Fitting a nanobody to a FeoA-like domain

An exposed strand edge offers backbone hydrogen bonds, a patch of leucines offers a greasy surface, and the lysines and arginines around them add long, positively charged side chains. A binder has to accommodate all of this at one site on our target, a ferrous iron transporter FeoA-like domain-containing protein from Clostridia. Every structure and binding effect described here comes from computation, not measurement.

Target sequence: MTLKQGKNNQTYQVLSIKTEQKLERRLEALGLTQGTHITILNNDKKGSLTAKFRGTRFALGKRIADHIEVKEVPCS

Starting nanobody: EVQLVESGGGLVQPGRSLTLSCAASGFTVSSVETGWYRQAPGKQRELVAAIGFGMLGYVDSVKGRFTISRDNAKNSIYLQMNSLRPEDTALYYCAAFFLETEKQYWGQGTQVTVSS

Residues are numbered sequentially along each chain, not by an antibody scheme. In the starting model, the nanobody's CDR2 runs along the target's strand, pairing backbones, while CDR3 meets the helix carrying the target's Lys22, Leu23, Arg25 and Arg26. Every swap is made in the nanobody, and each design is compared with the parent sequence, the best one so far.

With Leu56Met/Gly57Asp, the design ranks far worse. In the parent sequence, Leu56 pairs its backbone with the target's Ala59, and Gly57 just grazes the target's Arg57 and Phe58. The variant cannot be placed reliably. A side chain at 57 may crowd the paired strands, though neither swap is tested alone.

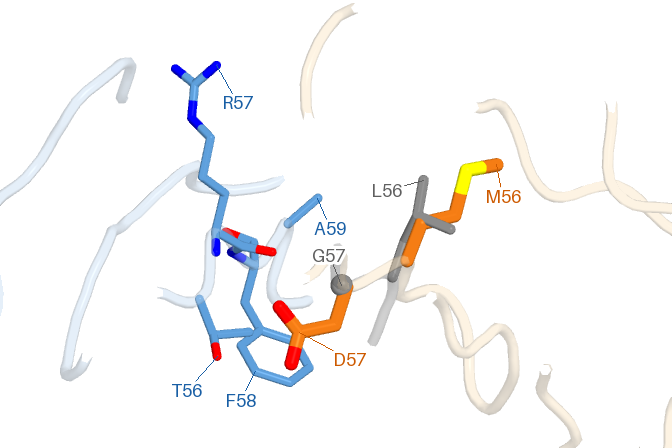
Leu56Met/Gly57Asp laid onto the parent's pose, with old side chains in gray, new ones in orange and the target's Thr56, Arg57, Phe58 and Ala59 in blue. Throughout, dashed lines are the polar contacts of just the one model drawn; the text counts only contacts that most of the models share.

Glu33Tyr/Leu99Val makes the modelled interaction much weaker. Glu33 in CDR1 forms a salt bridge with the target's Arg26, and Leu99 in CDR3 rests against its Lys22 and Leu23. No dependable pose remains, and the lost charge, the shorter side chain or both could be responsible.

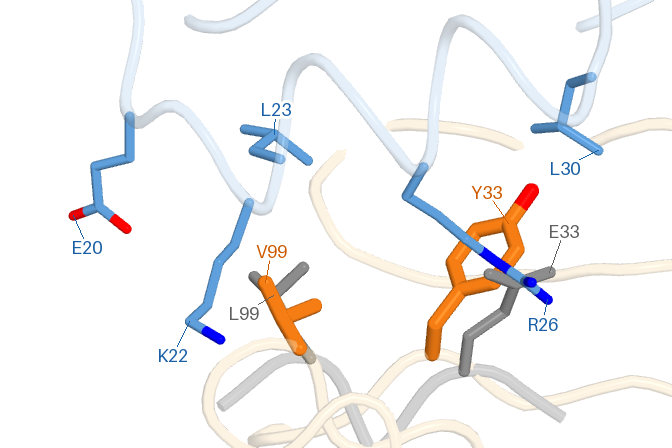
Glu33Tyr/Leu99Val beside the target's Lys22, Leu23 and Arg26.

Leu99Glu/Glu100Trp also ranks far worse. The swaps put a charge where leucine meets the target's Leu23 and remove the acid that pairs with its Lys22. Either could be costly, but the new arrangement is too uncertain to read.

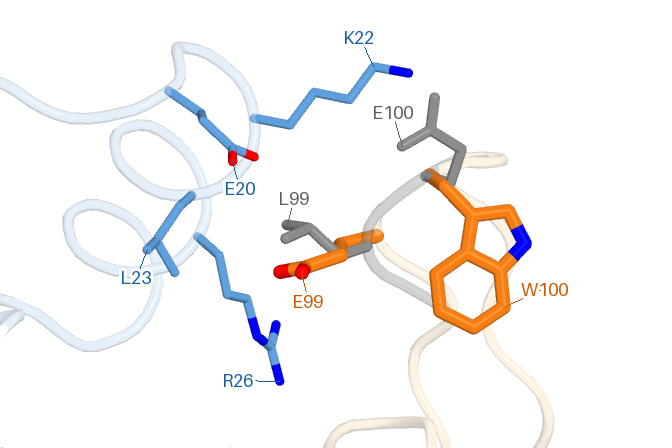
Leu99Glu/Glu100Trp overlaid on the parent's pose near the target's Lys22 and Leu23.

After Tyr58Lys, the modelled interface deteriorates sharply. Tyr58 in CDR2 makes a backbone hydrogen bond with the target's Arg57. Lysine could make that bond too, yet no convincing pose emerges, suggesting that the side chain matters. A positive charge beside the arginine may be part of the trouble.

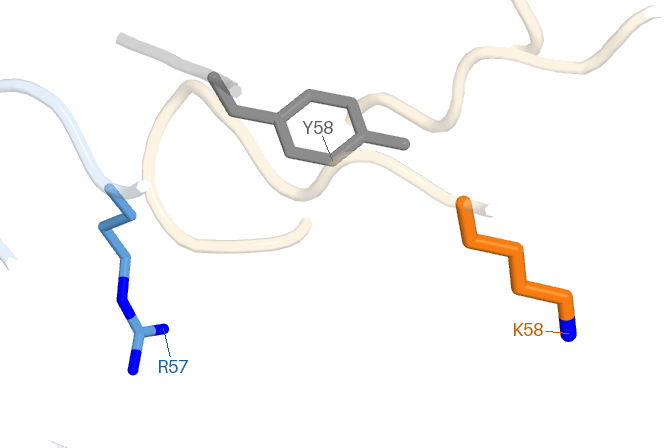
Tyr58Lys superimposed on the parent's pose beside the target's Arg57.

Phe97Gln/Glu102Asp ranks worse. In the parent's CDR3, Phe97 lies against the target's Arg26, while Glu102 touches its Lys22 and forms a salt bridge with its Arg25. The variant's contacts are uncertain. Aromatic rings suit arginine's flat, charged head, so losing the ring may hurt, as may shortening the acid.

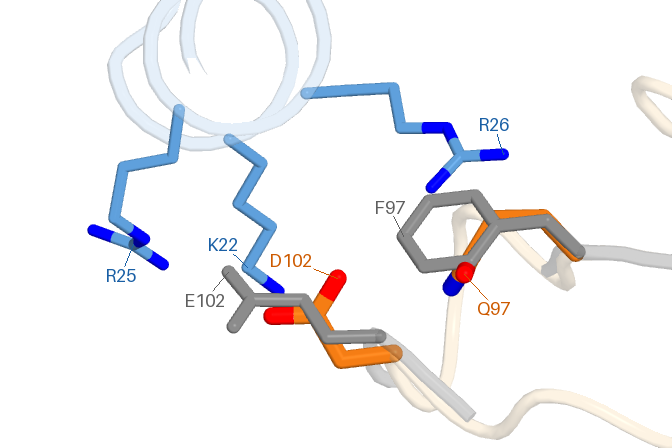
Phe97Gln/Glu102Asp on the parent's pose, with the target's Lys22, Arg25 and Arg26.

The modelled interaction gets weaker with Glu33Phe/Leu99Trp. Phenylalanine cannot keep the salt bridge to the target's Arg26, and tryptophan is much bulkier than the leucine beside its Lys22 and Leu23. Without a trustworthy pose, either explanation is tentative.

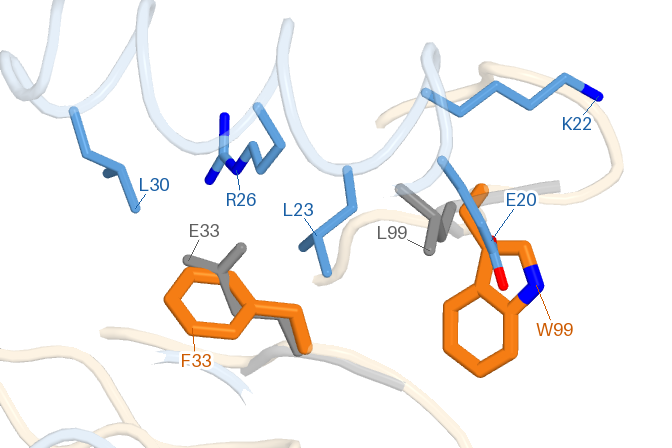
Glu33Phe/Leu99Trp laid onto the parent's pose near the target's Lys22, Leu23 and Arg26.

Gly54Phe/Tyr58His gives a design that ranks far worse. Both original residues belong to the CDR2 backbone pairing, Gly54 with the target's Gly61 and Tyr58 with its Arg57. The new side chains may unsettle that pairing, but the model finds no clear placement to show how.

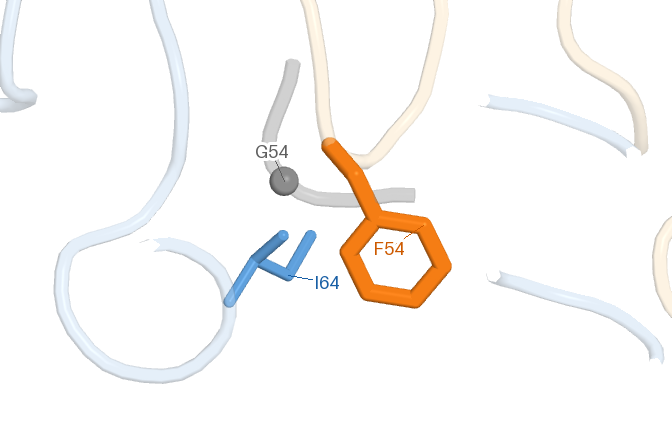
Gly54Phe next to the target's Ile64.

Leu56Tyr weakens the modelled interaction. Leucine's backbone bonds to the target's Ala59, whereas the tyrosine variant has no well-defined pose. A large, polar ring may suit this spot less well than a compact aliphatic side chain.

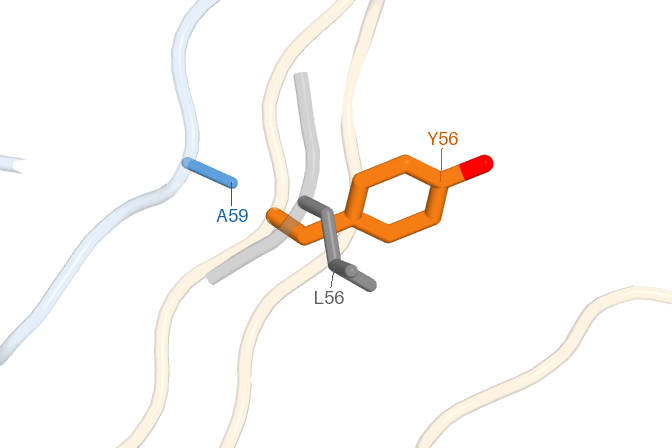
Leu56Tyr beside the target's Ala59.

With Leu56Ile/Phe97Tyr, the modelled interface improves. Ile56 keeps the backbone bond to the target's Ala59 and now also nestles against it, while Tyr97 lies on the target's Arg26 as phenylalanine does. Isoleucine's preference for strands could help, and so could a more polar ring by the arginine. The effects cannot be separated, and both swaps enter the parent sequence.

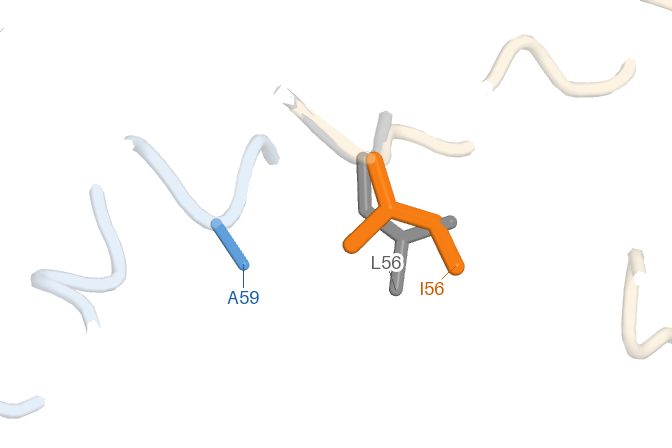
Leu56Ile beside the target's Ala59.

Tyr58Trp/Glu100Asp ranks worse than this new parent. Trp58 retains the backbone bond to the target's Arg57 and adds packing there. Asp100 keeps a backbone hydrogen bond with the target's Lys22 but loses the salt bridge, perhaps through shorter reach. The nanobody's Met55 also loses contact with the target's Ile64, so the cost has several possible sources.

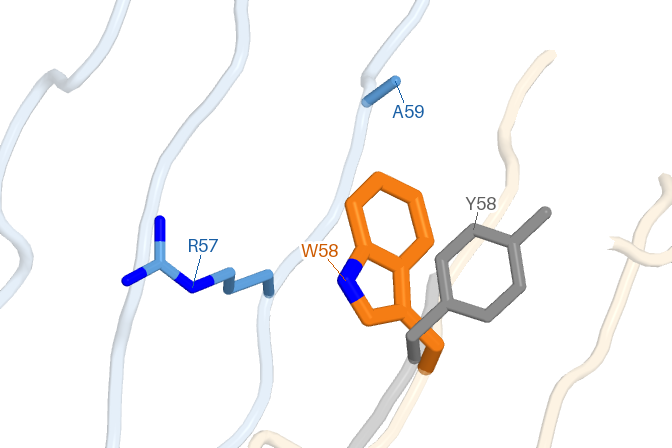
Tyr58Trp with the target's Arg57 and Ala59.

Val59Gln leaves the ranking essentially unchanged. At this CDR2 position, both side chains only brush the target's Gly55 and Thr56, so there seems little to gain or lose. Valine stays.

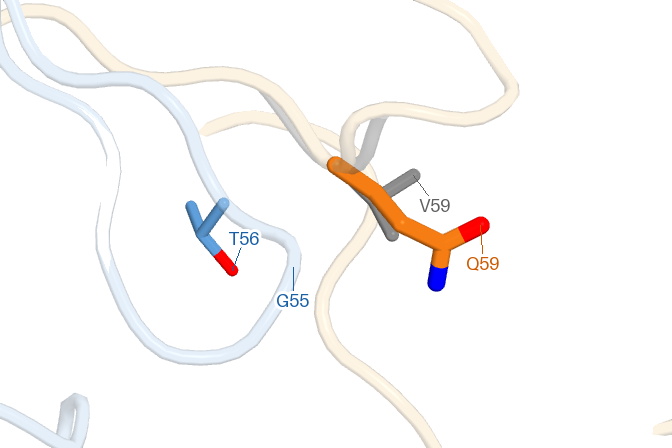
Val59Gln near the target's Gly55 and Thr56.

Gly54Glu also ranks about the same. Glutamate preserves the backbone bond to the target's Gly61, forms a salt bridge with its Arg63 and leans on its Ile64. There is evidently room for a side chain, but the cost of ordering and desolvating it may cancel the new contacts. The parent sequence keeps glycine.

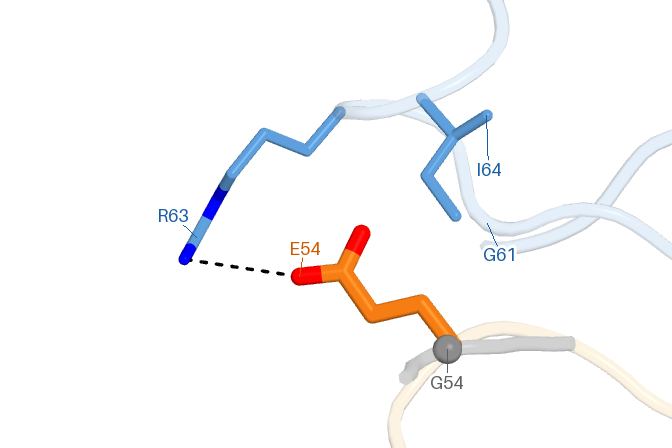
Gly54Glu among the target's Gly61, Arg63 and Ile64.

Tyr97Arg makes the modelled interaction far weaker. A ring resting on the target's Arg26 gives way to another positive charge, and the nanobody no longer settles into a reliable pose. Repulsion and lost aromatic packing are plausible causes.

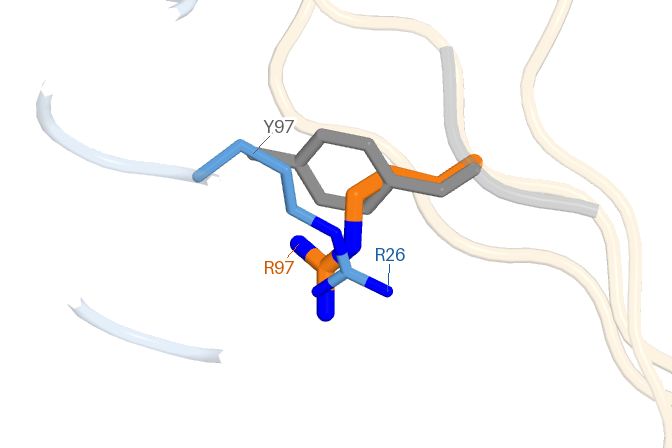
Tyr97Arg overlaid on the parent's pose beside the target's Arg26.

The modelled interface deteriorates with Tyr58Arg. The backbone bond to the target's Arg57 survives, but the nanobody's Ile56 loses its packing against the target's Ala59. Placing arginine beside arginine may strain the local fit.

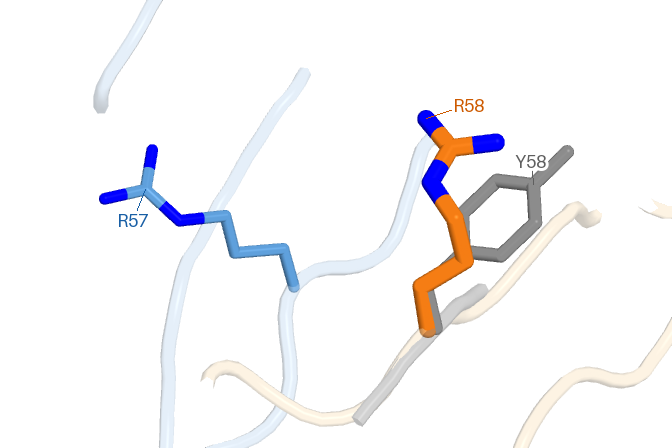
Tyr58Arg next to the target's Arg57.

Gly54Ser/Tyr58Gln ranks far worse. The parent's backbone bonds to the target's Gly61 and Arg57 give way to an uncertain placement. Since position 54 tolerates glutamate and single swaps at 58 have fared poorly, losing tyrosine is the likelier cause, although this design does not isolate it.

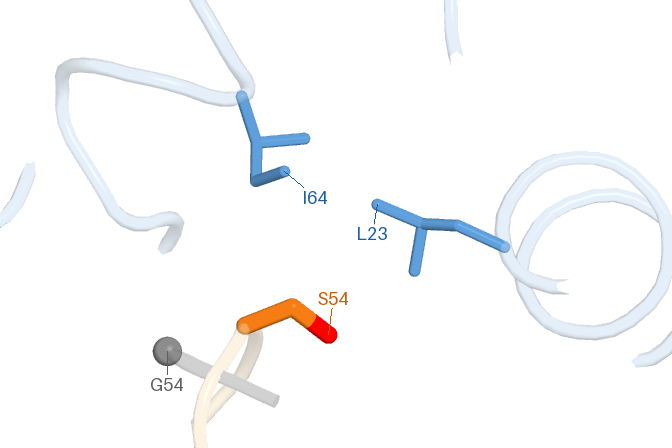
Gly54Ser with the target's Leu23 and Ile64.

Phe53Tyr makes the modelled interaction much stronger and joins the parent sequence. In CDR2, phenylalanine sits against the target's Leu23, while tyrosine only skims that residue and the target's Ile64. Elsewhere, the nanobody's Met55 gains contact with the target's Leu30, and its Glu100 loses the salt bridge to the target's Lys22. The hydroxyl may shift how the loop sits, but these contacts do not explain so large a gain.

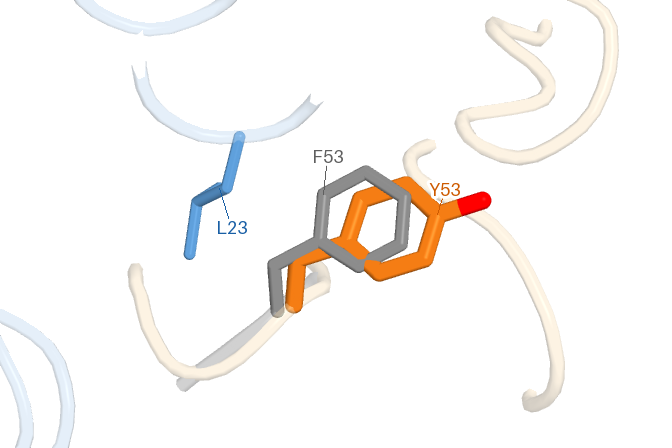
Phe53Tyr beside the target's Leu23.

Ile56Leu/Glu100Gln ranks better, and both swaps are carried forward. Position 56 returns to leucine with its backbone bond to the target's Ala59 intact, and Gln100 keeps the backbone hydrogen bond with the target's Lys22. With that salt bridge already gone, dropping the charge probably costs little, though the unchanged contacts leave the improvement unexplained.

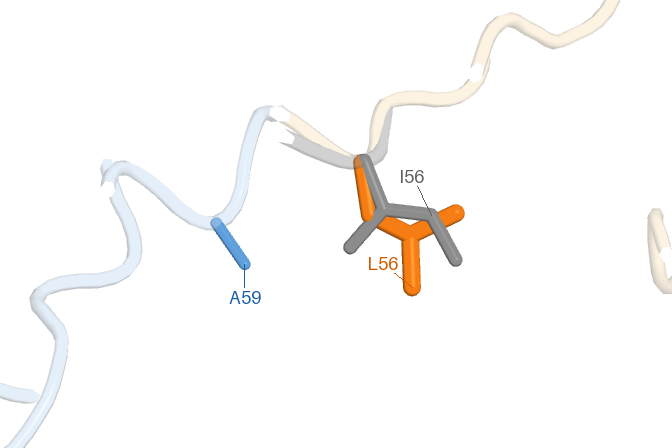
Ile56Leu next to the target's Ala59.

With Tyr58Trp on its own, the modelled interface deteriorates greatly. Tryptophan keeps the backbone bond to the target's Arg57 and presses against that residue, as the nanobody's Asp60 now does too. However, Asp60 loses contact with the target's Thr56, and the framework's Leu47 with the target's Phe58. The larger ring may gain local packing at the expense of its neighbors' fit.

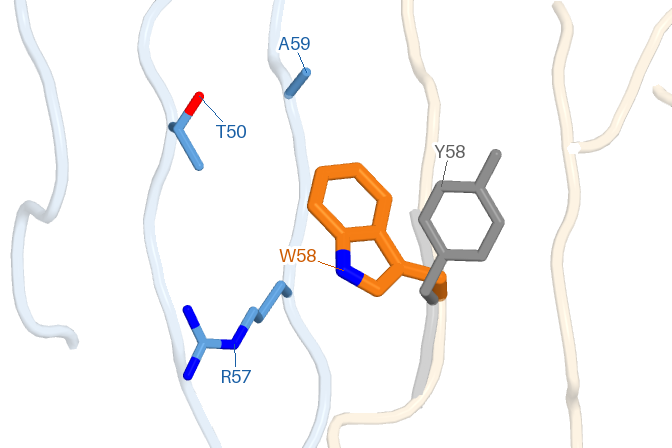
Tyr58Trp with the target's Thr50, Arg57 and Ala59.

The best design overall carries Phe53Tyr/Phe97Tyr/Glu100Gln. It ranks far better than the start, and its interface is predicted with confidence.

Final nanobody: EVQLVESGGGLVQPGRSLTLSCAASGFTVSSVETGWYRQAPGKQRELVAAIGYGMLGYVDSVKGRFTISRDNAKNSIYLQMNSLRPEDTALYYCAAYFLQTEKQYWGQGTQVTVSS

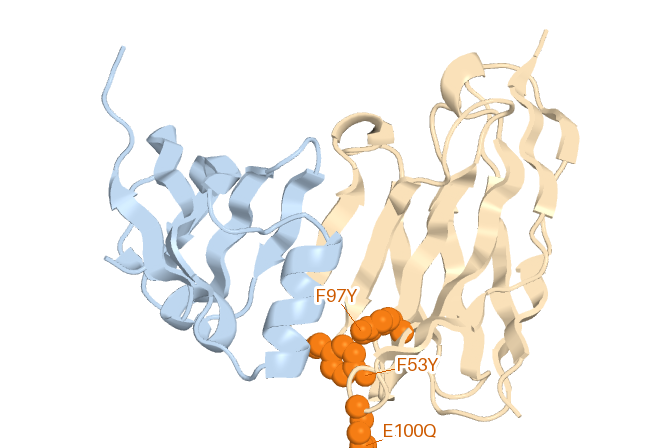
The whole final complex, with the target in pale blue, the nanobody in pale orange and side chains that differ from the start as orange spheres.

The predictions favor a binder that pairs with the target's strand edge, using the backbones of nanobody positions 54, 56, 58 and 60. Side chains still matter there: tyrosine is preferred at 58 over every replacement tried, and leucine or isoleucine suits 56. Tyrosine at 53 gives the clearest gain from a single swap. In the best model, the nanobody's Met55 covers the target's Leu27, Leu30, Phe58, Leu60 and Ile64, and its Asp60 pairs with the target's Lys52 and Arg57, though neither position is varied.

Against the target's helix, the predictions favor an aromatic ring at nanobody position 97. They also support keeping Glu33, Leu99 and Glu102 and using glutamine at 100, although that evidence comes from paired swaps. They argue against positive charges at 58 and 97, next to the target's arginines, and against tyrosine at 56 or tryptophan at 58, where extra bulk appears to disturb the fit along the strand.